# Interface mutations in an antibody Fv directed at a nucleotidyltransferase domain

The target is a polymerase beta nucleotidyltransferase domain-containing protein from Campylobacterales.

Target sequence: MSESTIIDTLKQIKERYHLPELYLFGSYAKHTNHAKSDIDVAVKLEKTDAFLLIRVMQEIQERLNVKVDLVQLRDRMNPYLKKTILEEGIRV

Starting Fv, with heavy (HC) and light (LC) chains each numbered sequentially: VH: QVQLVQSGAEVKKPGASVKVSCKAFGYLVTLRRLHWVRQAPGQGLEWVGWILMIIDETNYAQKFQGRVTMTRDTSISTAYMELSRLRSDDTAVYYCARRGGSFSEPRYSDYWGQGTMVTVSS VL: DIQMTQSPSSVSASVGDRVTIACRASQSIRSFLNWYQQRPGKAPQLLIYAASNLVSGVPSRFSGSGSGTDFTLTINSLQPEDFATYYCQQIHGKPKTFGGGTKLEIK

A model of the two together, with the target as the first chain:
């Protein structure tokens, strides 16, 4: 899986689901024998929607064959995590 | 694990340019920002800027704006830092560095290249 | 730019000693401060992130504290491998500025 394919797929998913903001962030560590993700993704929603989050996460994992942790970017959240997403992530 | 390997030492005259390379080895290495930091002999560390290789996005410290250019070749996972109009006070070891580890875990780490000595002398 | 002032610039100590190194920011950086160790001839290595969190594999004799503008790195019971130069770095603003360093020398 090329790194550019990851970015392009996330752009397509952002557009398909009309997501206001989508960020690729995280460890970029290969999944081994632990419950770790290959990539972490943050999504901003207009309003919280658990079914949408699950659907988005499942489509990313299926199309890219990677383990994904999906978090919702919220105005009130852990400030260190928020800073990491916004400053170290890739806004798609 | 990520490993960063830099190009070898360079000696330059004032007014010339230097281009230092940093090859990244590891999983999905172009997706995280690669920072450049320099250290003049006997001095502290100075942040130069970063490049995000996958989308060719750069950010430079104001001090270097107009003299530094960061580029990359994603086919070989290599970043470059070019510094032009060299002065004697640009003599330093130039490091590339990137963050590692998952921030969703309490382990946060970094990876540094071995450094590239650039000497600017008449 | 956010200025980072480190003190002392150098300290001479013996194995087993407790050493404290200070770092002051010119404006609040909340807890967005890193500490690095640099051994002679080597690249720096991250020791502590977000003021007080130890990087995996860093010995527990290292600790960091502080928030806002005043921060400290403490080394309990110095070991021979701890003789190095230590740098703080703020990551609150751009550029990501470093302190001037503290050289820890063996007595």

All structures and mutational effects described here are computational predictions rather than measurements.

## 1. HC L28G, T30D and Y108F

This candidate shows sharply reduced predicted binding, and no reliable complex emerges. In the starting design, HC Leu28 rests against target Glu3, Ile6 and Tyr28, while HC Thr30 hydrogen bonds to that glutamate. Glycine removes the leucine side chain and aspartate may repel the acid, although neither effect is separated from that of Y108F. The starting sequence remains the working design.

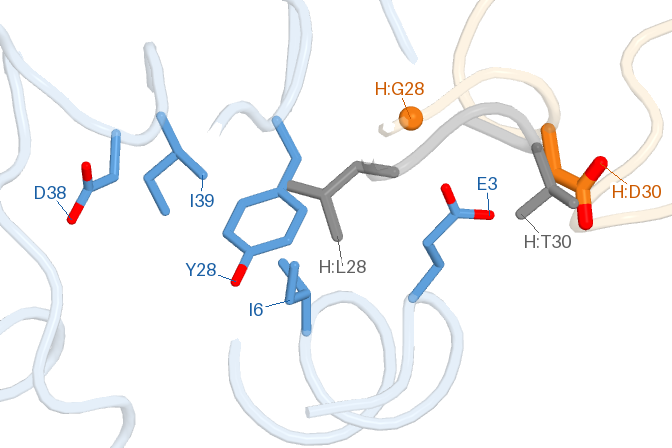
HC L28G and T30D near target Glu3, Ile6 and Tyr28, with old side chains gray, new ones orange and target residues blue. These views use one predicted model apiece and draw its polar contacts as dashes; the discussion ignores those that don't recur across predictions.

## 2. HC Y27S, L28Y and T30V

Our calculations indicate that these mutations disfavor complex formation. Serine gives up the packing of HC Tyr27 against target Tyr28, Ala29 and Lys30, and the new tyrosine reaches only target Glu3. Valine resembles threonine in shape but lacks its hydroxyl, and the hydrogen bonds from HC positions 29 and 30 to that glutamate disappear.

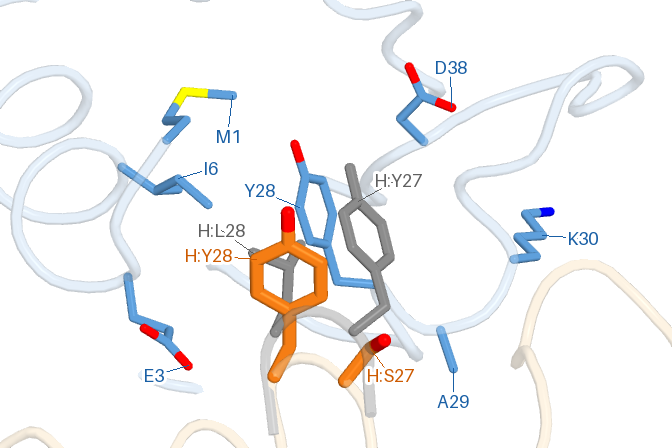
HC L28Y and Y27S with target Glu3, Ile6, Tyr28, Ala29 and Lys30.

## 3. HC Y27N and LC F32E

Benchmarked against the working design, this candidate ranks lower for predicted binding. LC Glu32 gains a salt bridge to target Lys83 but forfeits contact with target Tyr80. The pose shifts, HC Asn27 finds no stable partner, and HC Leu31 and Arg32 leave target Tyr28. The charge pair apparently cannot repay the lost packing.

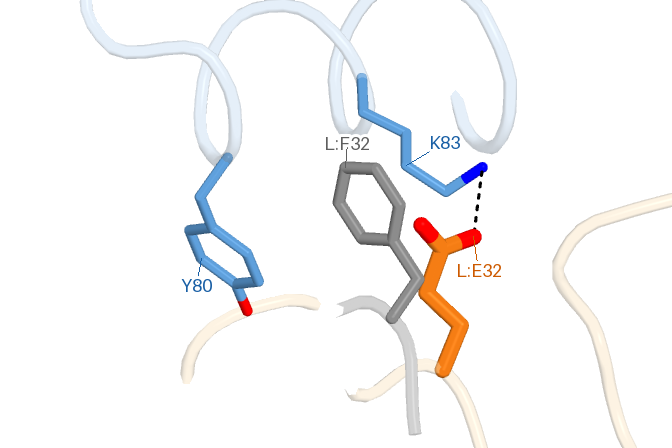
LC F32E beside target Tyr80 and Lys83.

## 4. HC Y27L and R98W

Scoring this pair suggests poorer predicted binding. Although hydrophobic, leucine does not maintain the contacts of HC Tyr27, which hints that an aromatic ring matters there. HC Arg98 only grazes target Tyr28, and the tryptophan replacing it makes no lasting contact.

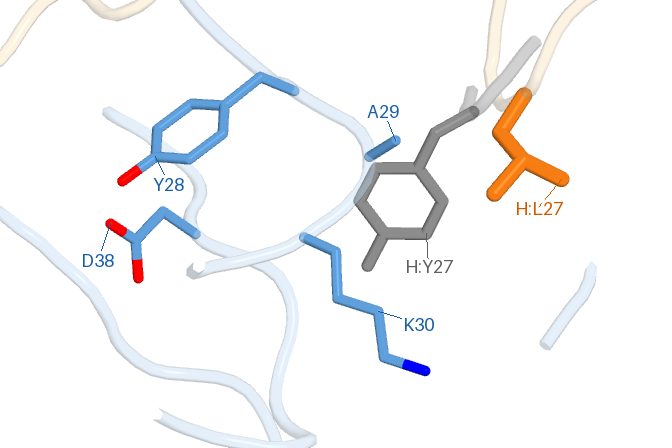
HC Y27L with target Tyr28, Ala29, Lys30 and Asp38.

## 5. HC L28N and F103W

In silico, affinity declines steeply relative to the working design, leaving no dependable pose. Asparagine puts a polar amide where HC Leu28 meets target Ile6 and Tyr28, and tryptophan enlarges a side chain lying against target Thr84. Lost hydrophobic contact, crowding or both could be responsible.

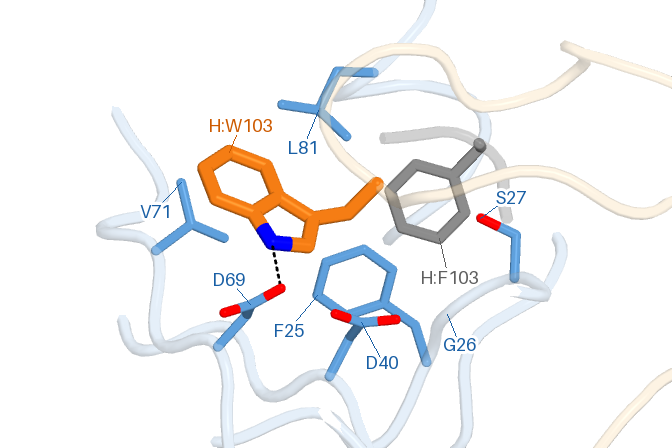
HC F103W among target Phe25, Asp40, Asp69, Val71 and Leu81.

## 6. HC L28G and I55T with LC K96R

This candidate shows reduced predicted binding. LC Arg96 extends the salt bridge with target Glu87 to Glu88, and HC position 55 stays peripheral. HC Gly28 trades side-chain packing for a backbone hydrogen bond to target Glu3, while HC Tyr27 and Thr30 each lose part of their hold. Loosening of this first heavy-chain loop, CDR-H1, may outweigh the added salt bridge.

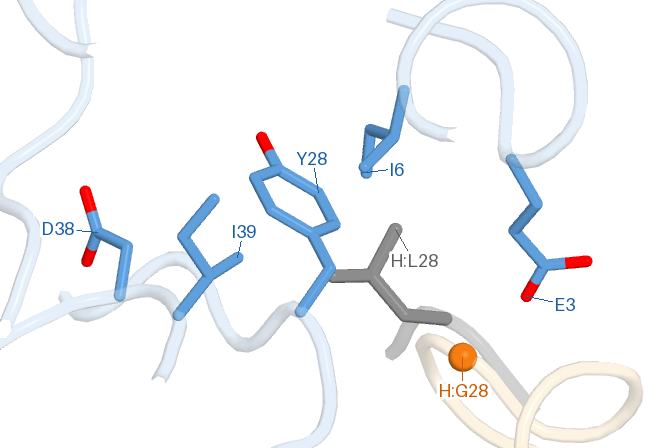
HC L28G near target Glu3, Ile6 and Tyr28.

## 7. HC Y27W, R32T and S102G

Our calculations indicate that this combination is roughly neutral toward complex formation, and it is not retained. HC Trp27 preserves the tyrosine's contacts and also reaches target Asp38, Ile39 and Val66. The shorter HC Thr32 loses arginine's hydrogen bond to target Gly26 and its packing against target Tyr28, while HC position 102 remains marginal. Gains and losses plausibly cancel.

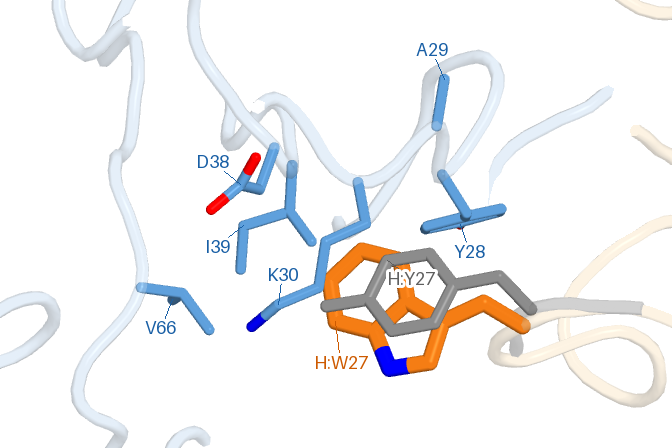
HC Y27W with target Tyr28, Ala29, Lys30, Asp38, Ile39 and Val66.

## 8. HC Y27I and L31F

Against the working design, this candidate ranks far lower for predicted binding and cannot be placed with confidence. HC Leu31 ordinarily nestles among target Glu3, Ile7, Leu24, Tyr28 and Ile90. Phenylalanine may be too bulky for this largely hydrophobic pocket, though the ring at HC position 27 is removed at the same time.

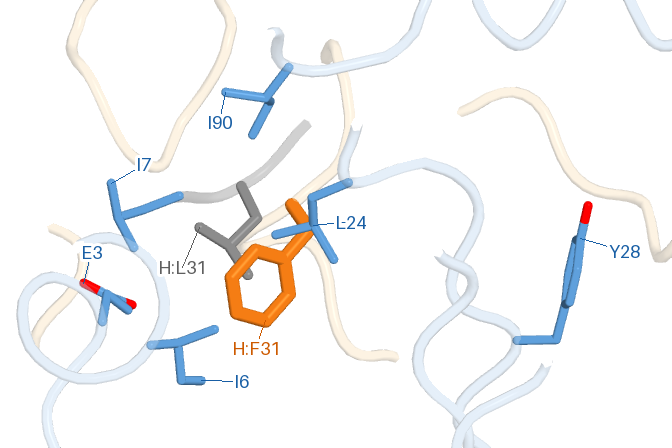
HC L31F among target Ile7, Leu24, Tyr28 and Ile90.

## 9. HC R32D and R99L with LC F32L

Scoring these mutations suggests much poorer predicted binding, with no trustworthy pose to inspect. Removing both arginines and adding an aspartate may be costly at a site bearing acids such as target Glu88. The aromatic ring of LC Phe32, which lies against target Tyr80 and Lys83, is also lost.

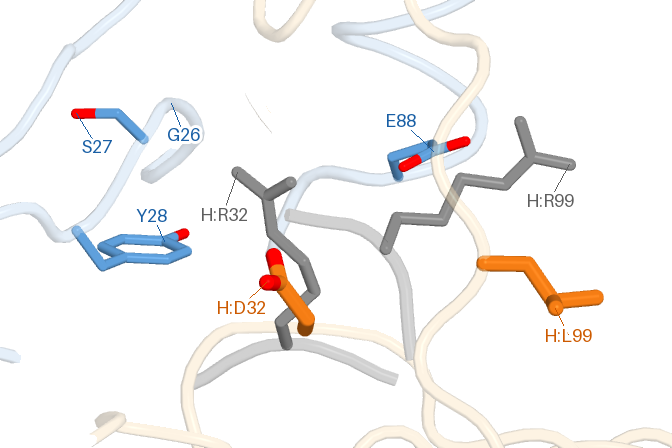
HC R32D and R99L, superimposed on the working design's pose, with target Gly26, Ser27, Tyr28 and Glu88.

## 10. HC L31Q and R32K

Computed affinity falls far below that of the working design, and the binding geometry becomes uncertain. Glutamine would bring a polar group into the hydrophobic pocket that HC Leu31 fills, a likely penalty. Lysine keeps the charge of HC Arg32 but may not reproduce its contacts.

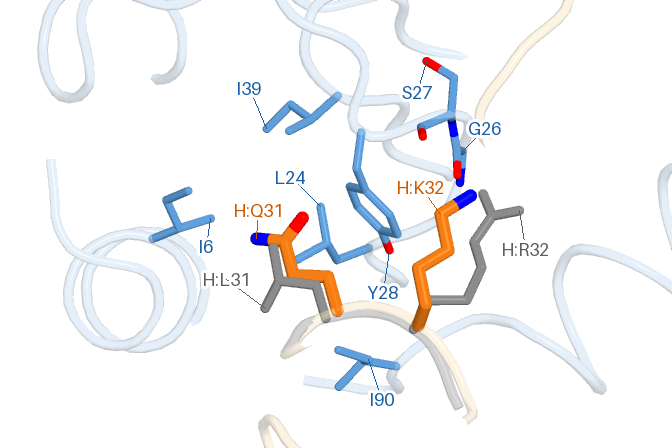
HC L31Q and R32K, overlaid on the working design's pose, with target Leu24, Gly26, Tyr28 and Ile90.

## 11. HC G101F and F103L

This candidate shows improved predicted binding and becomes the working design. Where glycine scarcely meets the target, HC Phe101 packs against target Phe25, Thr84 and Glu88 and forms a main-chain hydrogen bond with target Ser27. HC Leu103 exchanges the old contact at target Thr84 for target Phe25, Asp40, Asp69, Val71 and Leu81, with a backbone hydrogen bond to Asp40. HC Tyr108 also settles against target Tyr80 and Thr84. Together, the mutations appear to seat CDR-H3 more fully on partly hydrophobic surface.

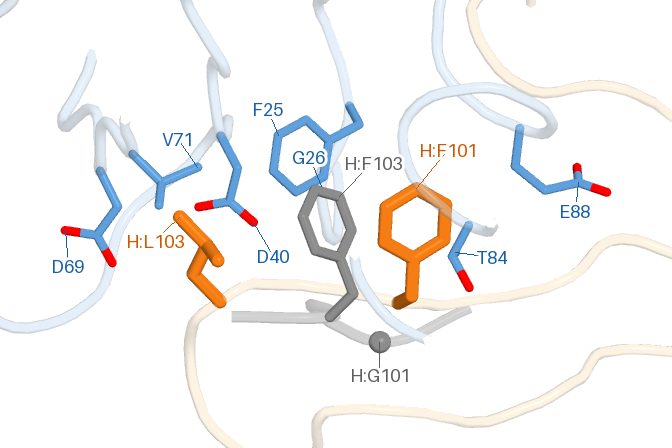
HC G101F and F103L near target Phe25, Asp40, Val71, Thr84 and Glu88, with the earlier binder laid onto the candidate's pose.

## 12. HC L31D and R33Y

Our calculations indicate that this pair strongly disfavors complex formation, yielding no credible arrangement. Aspartate would bury a charge in the pocket of HC Leu31. Tyrosine probably cannot replace the hydrogen bonds that HC Arg33 donates to the backbone of target Glu87, Glu88 and Gly89. Either change could explain the result.

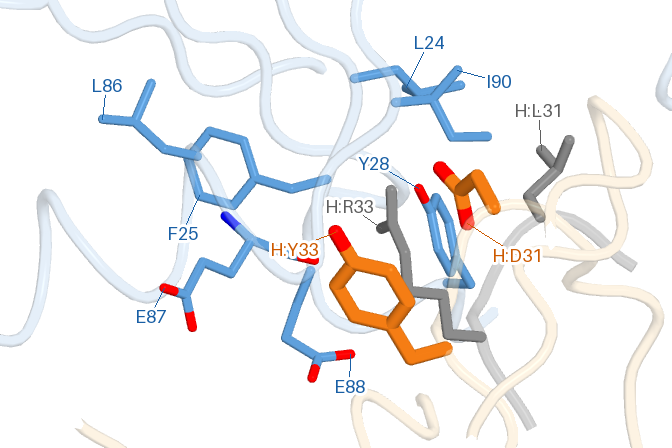
HC R33Y and L31D, placed on the working design's pose, with target Leu24, Tyr28, Glu87, Glu88 and Ile90.

## 13. HC L28G and T30N with LC K94F

Benchmarked against the working design, this candidate ranks about equally for predicted binding and is set aside. HC Asn30 preserves threonine's hydrogen bonding to target Glu3. The packing of HC Leu28 is lost, perhaps offset by new contacts such as LC Phe94 with target Glu87 and HC Phe101 with target Ile85.

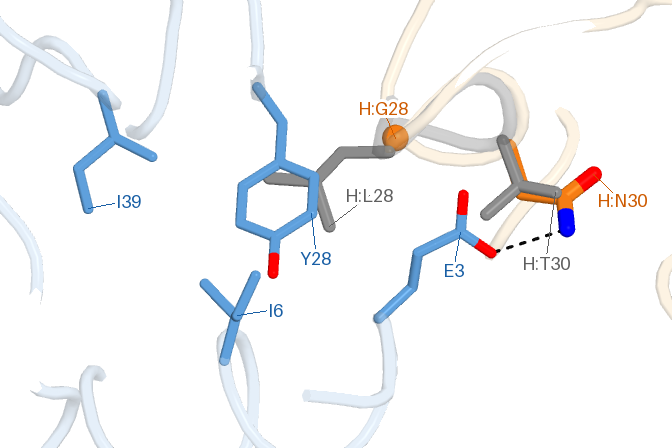
HC L28G and T30N beside target Glu3, Ile6, Tyr28 and Ile39.

## 14. HC L28G and R99Y with LC I91M

Scoring this set suggests poorer predicted binding. LC Met91 loses isoleucine's packing against target Tyr80 and its backbone hydrogen bond to target Lys83. HC Tyr99 finds no consistent partner, and HC positions 28, 31 and 32 all surrender interactions with target Tyr28. A new salt bridge from HC Arg32 to target Glu88 seems insufficient compensation.

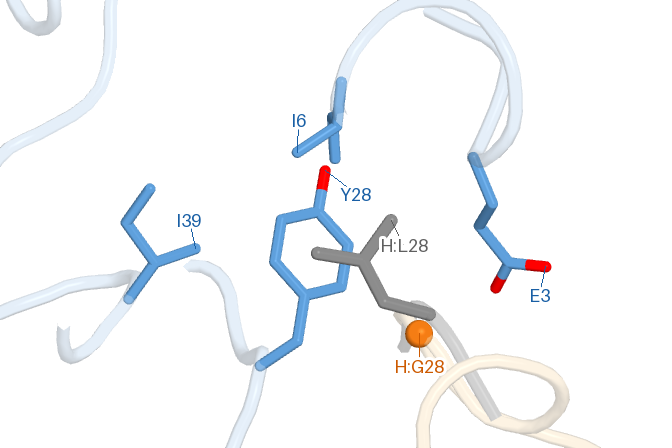
HC L28G with target Glu3, Ile6, Tyr28 and Ile39.

## 15. HC L28G and R99Y

In silico, affinity again declines relative to the working design, so a decline does not require LC I91M. HC Gly28 bonds to target Glu3 through its backbone, but the same interactions with target Tyr28 vanish. HC Tyr99 removes a positive charge near target Glu88 without adding a stable contact. The individual costs remain unresolved.

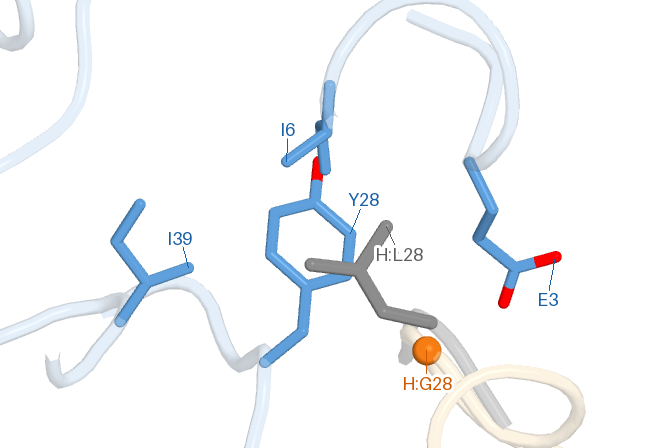
Target Glu3, Ile6, Tyr28 and Ile39 around HC L28G.

## 16. HC T30N, R32H and Y108F

This candidate shows improved predicted binding, and all three mutations enter the working design. HC Asn30 maintains the hydrogen bonds to target Glu3. HC His32 stays against target Tyr28 but drops the bond to target Gly26, which replaces target Ser27 as the main-chain partner of HC Phe101. HC Phe108 adds target Leu81 to its contacts and HC Phe101 reaches target Ile85, although HC Ile54 disengages. Closer hydrophobic packing is a plausible explanation, but no single mutation can be credited.

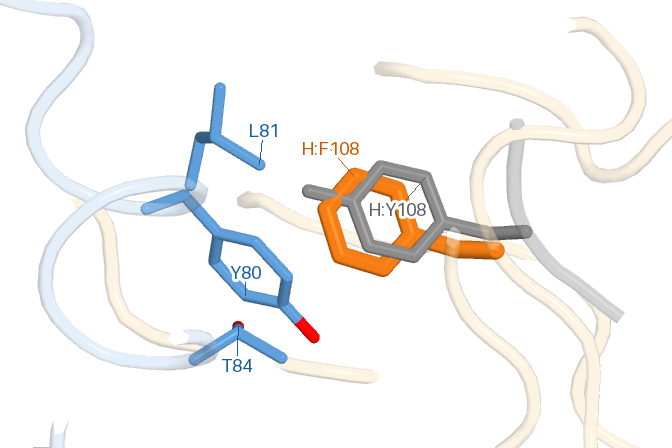
HC Y108F with target Tyr80, Leu81 and Thr84.

## 17. HC L28G and V29S with LC H92D

Our calculations indicate that these mutations disfavor complex formation, and they are not kept. HC Ser29 and LC Asp92 retain their backbone hydrogen bonds, but the aspartate forms no salt bridge with target Lys83. LC Ile91 loses its bond to that lysine, and LC Arg30 brings a like charge near it. These changes may compound the loss of HC Leu28 packing.

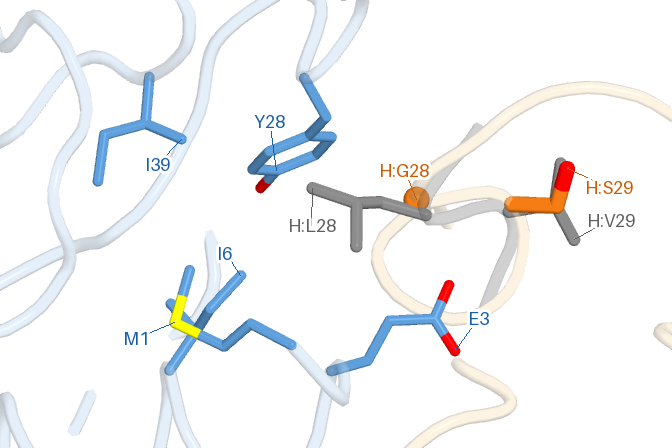
HC L28G and V29S near target Met1, Glu3, Ile6 and Tyr28.

## The resulting design and the target's preferences

The best design is candidate 16, which carries HC T30N, R32H, G101F, F103L and Y108F with an unchanged LC. It ranks far above the starting Fv for predicted binding, and its interface is modelled with confidence.

Final sequence: VH: QVQLVQSGAEVKKPGASVKVSCKAFGYLVNLHRLHWVRQAPGQGLEWVGWILMIIDETNYAQKFQGRVTMTRDTSISTAYMELSRLRSDDTAVYYCARRGFSLSEPRFSDYWGQGTMVTVSS VL: DIQMTQSPSSVSASVGDRVTIACRASQSIRSFLNWYQQRPGKAPQLLIYAASNLVSGVPSRFSGSGSGTDFTLTINSLQPEDFATYYCQQIHGKPKTFGGGTKLEIK

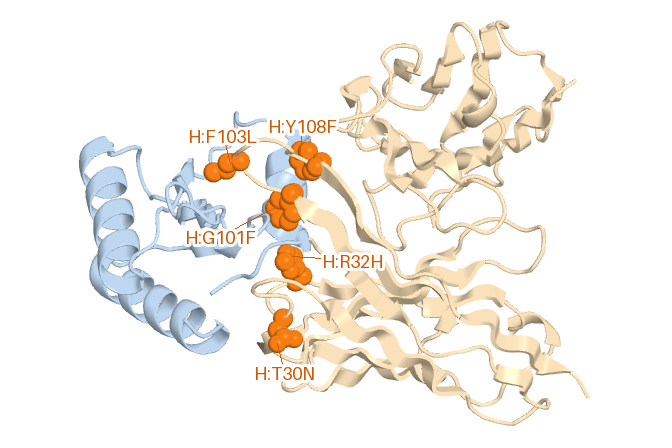
The final complex, with the target pale blue, the binder pale orange and side chains that differ from the start as orange spheres.

In CDR-H1, the predictions favor an aromatic residue at HC position 27 and leucines at HC 28 and 31, gathered around target Tyr28 and its hydrophobic neighbors. Target Glu3 suits a neutral hydrogen-bond donor, threonine or asparagine, at HC 30. HC 32 accommodates histidine or arginine, while HC Arg33 secures the target backbone from Glu87 to Gly89.

Both predicted improvements involve CDR-H3, where HC Phe101, Leu103 and Phe108 cover target Phe25, Val71 and the helix bearing Tyr80 to Ile85. LC Phe32 and Ile91 meet target Tyr80 and Lys83, and a positive charge at LC 96 complements target Glu87 and Glu88.

The predictions argue against polar or bulkier residues at HC 31, nonaromatic residues at HC 27, acids at HC 30 or 32, and trading established packing for a salt bridge. Candidates with glycine at HC 28 at best break even. Because every candidate combines mutations, these position-by-position preferences remain inferences.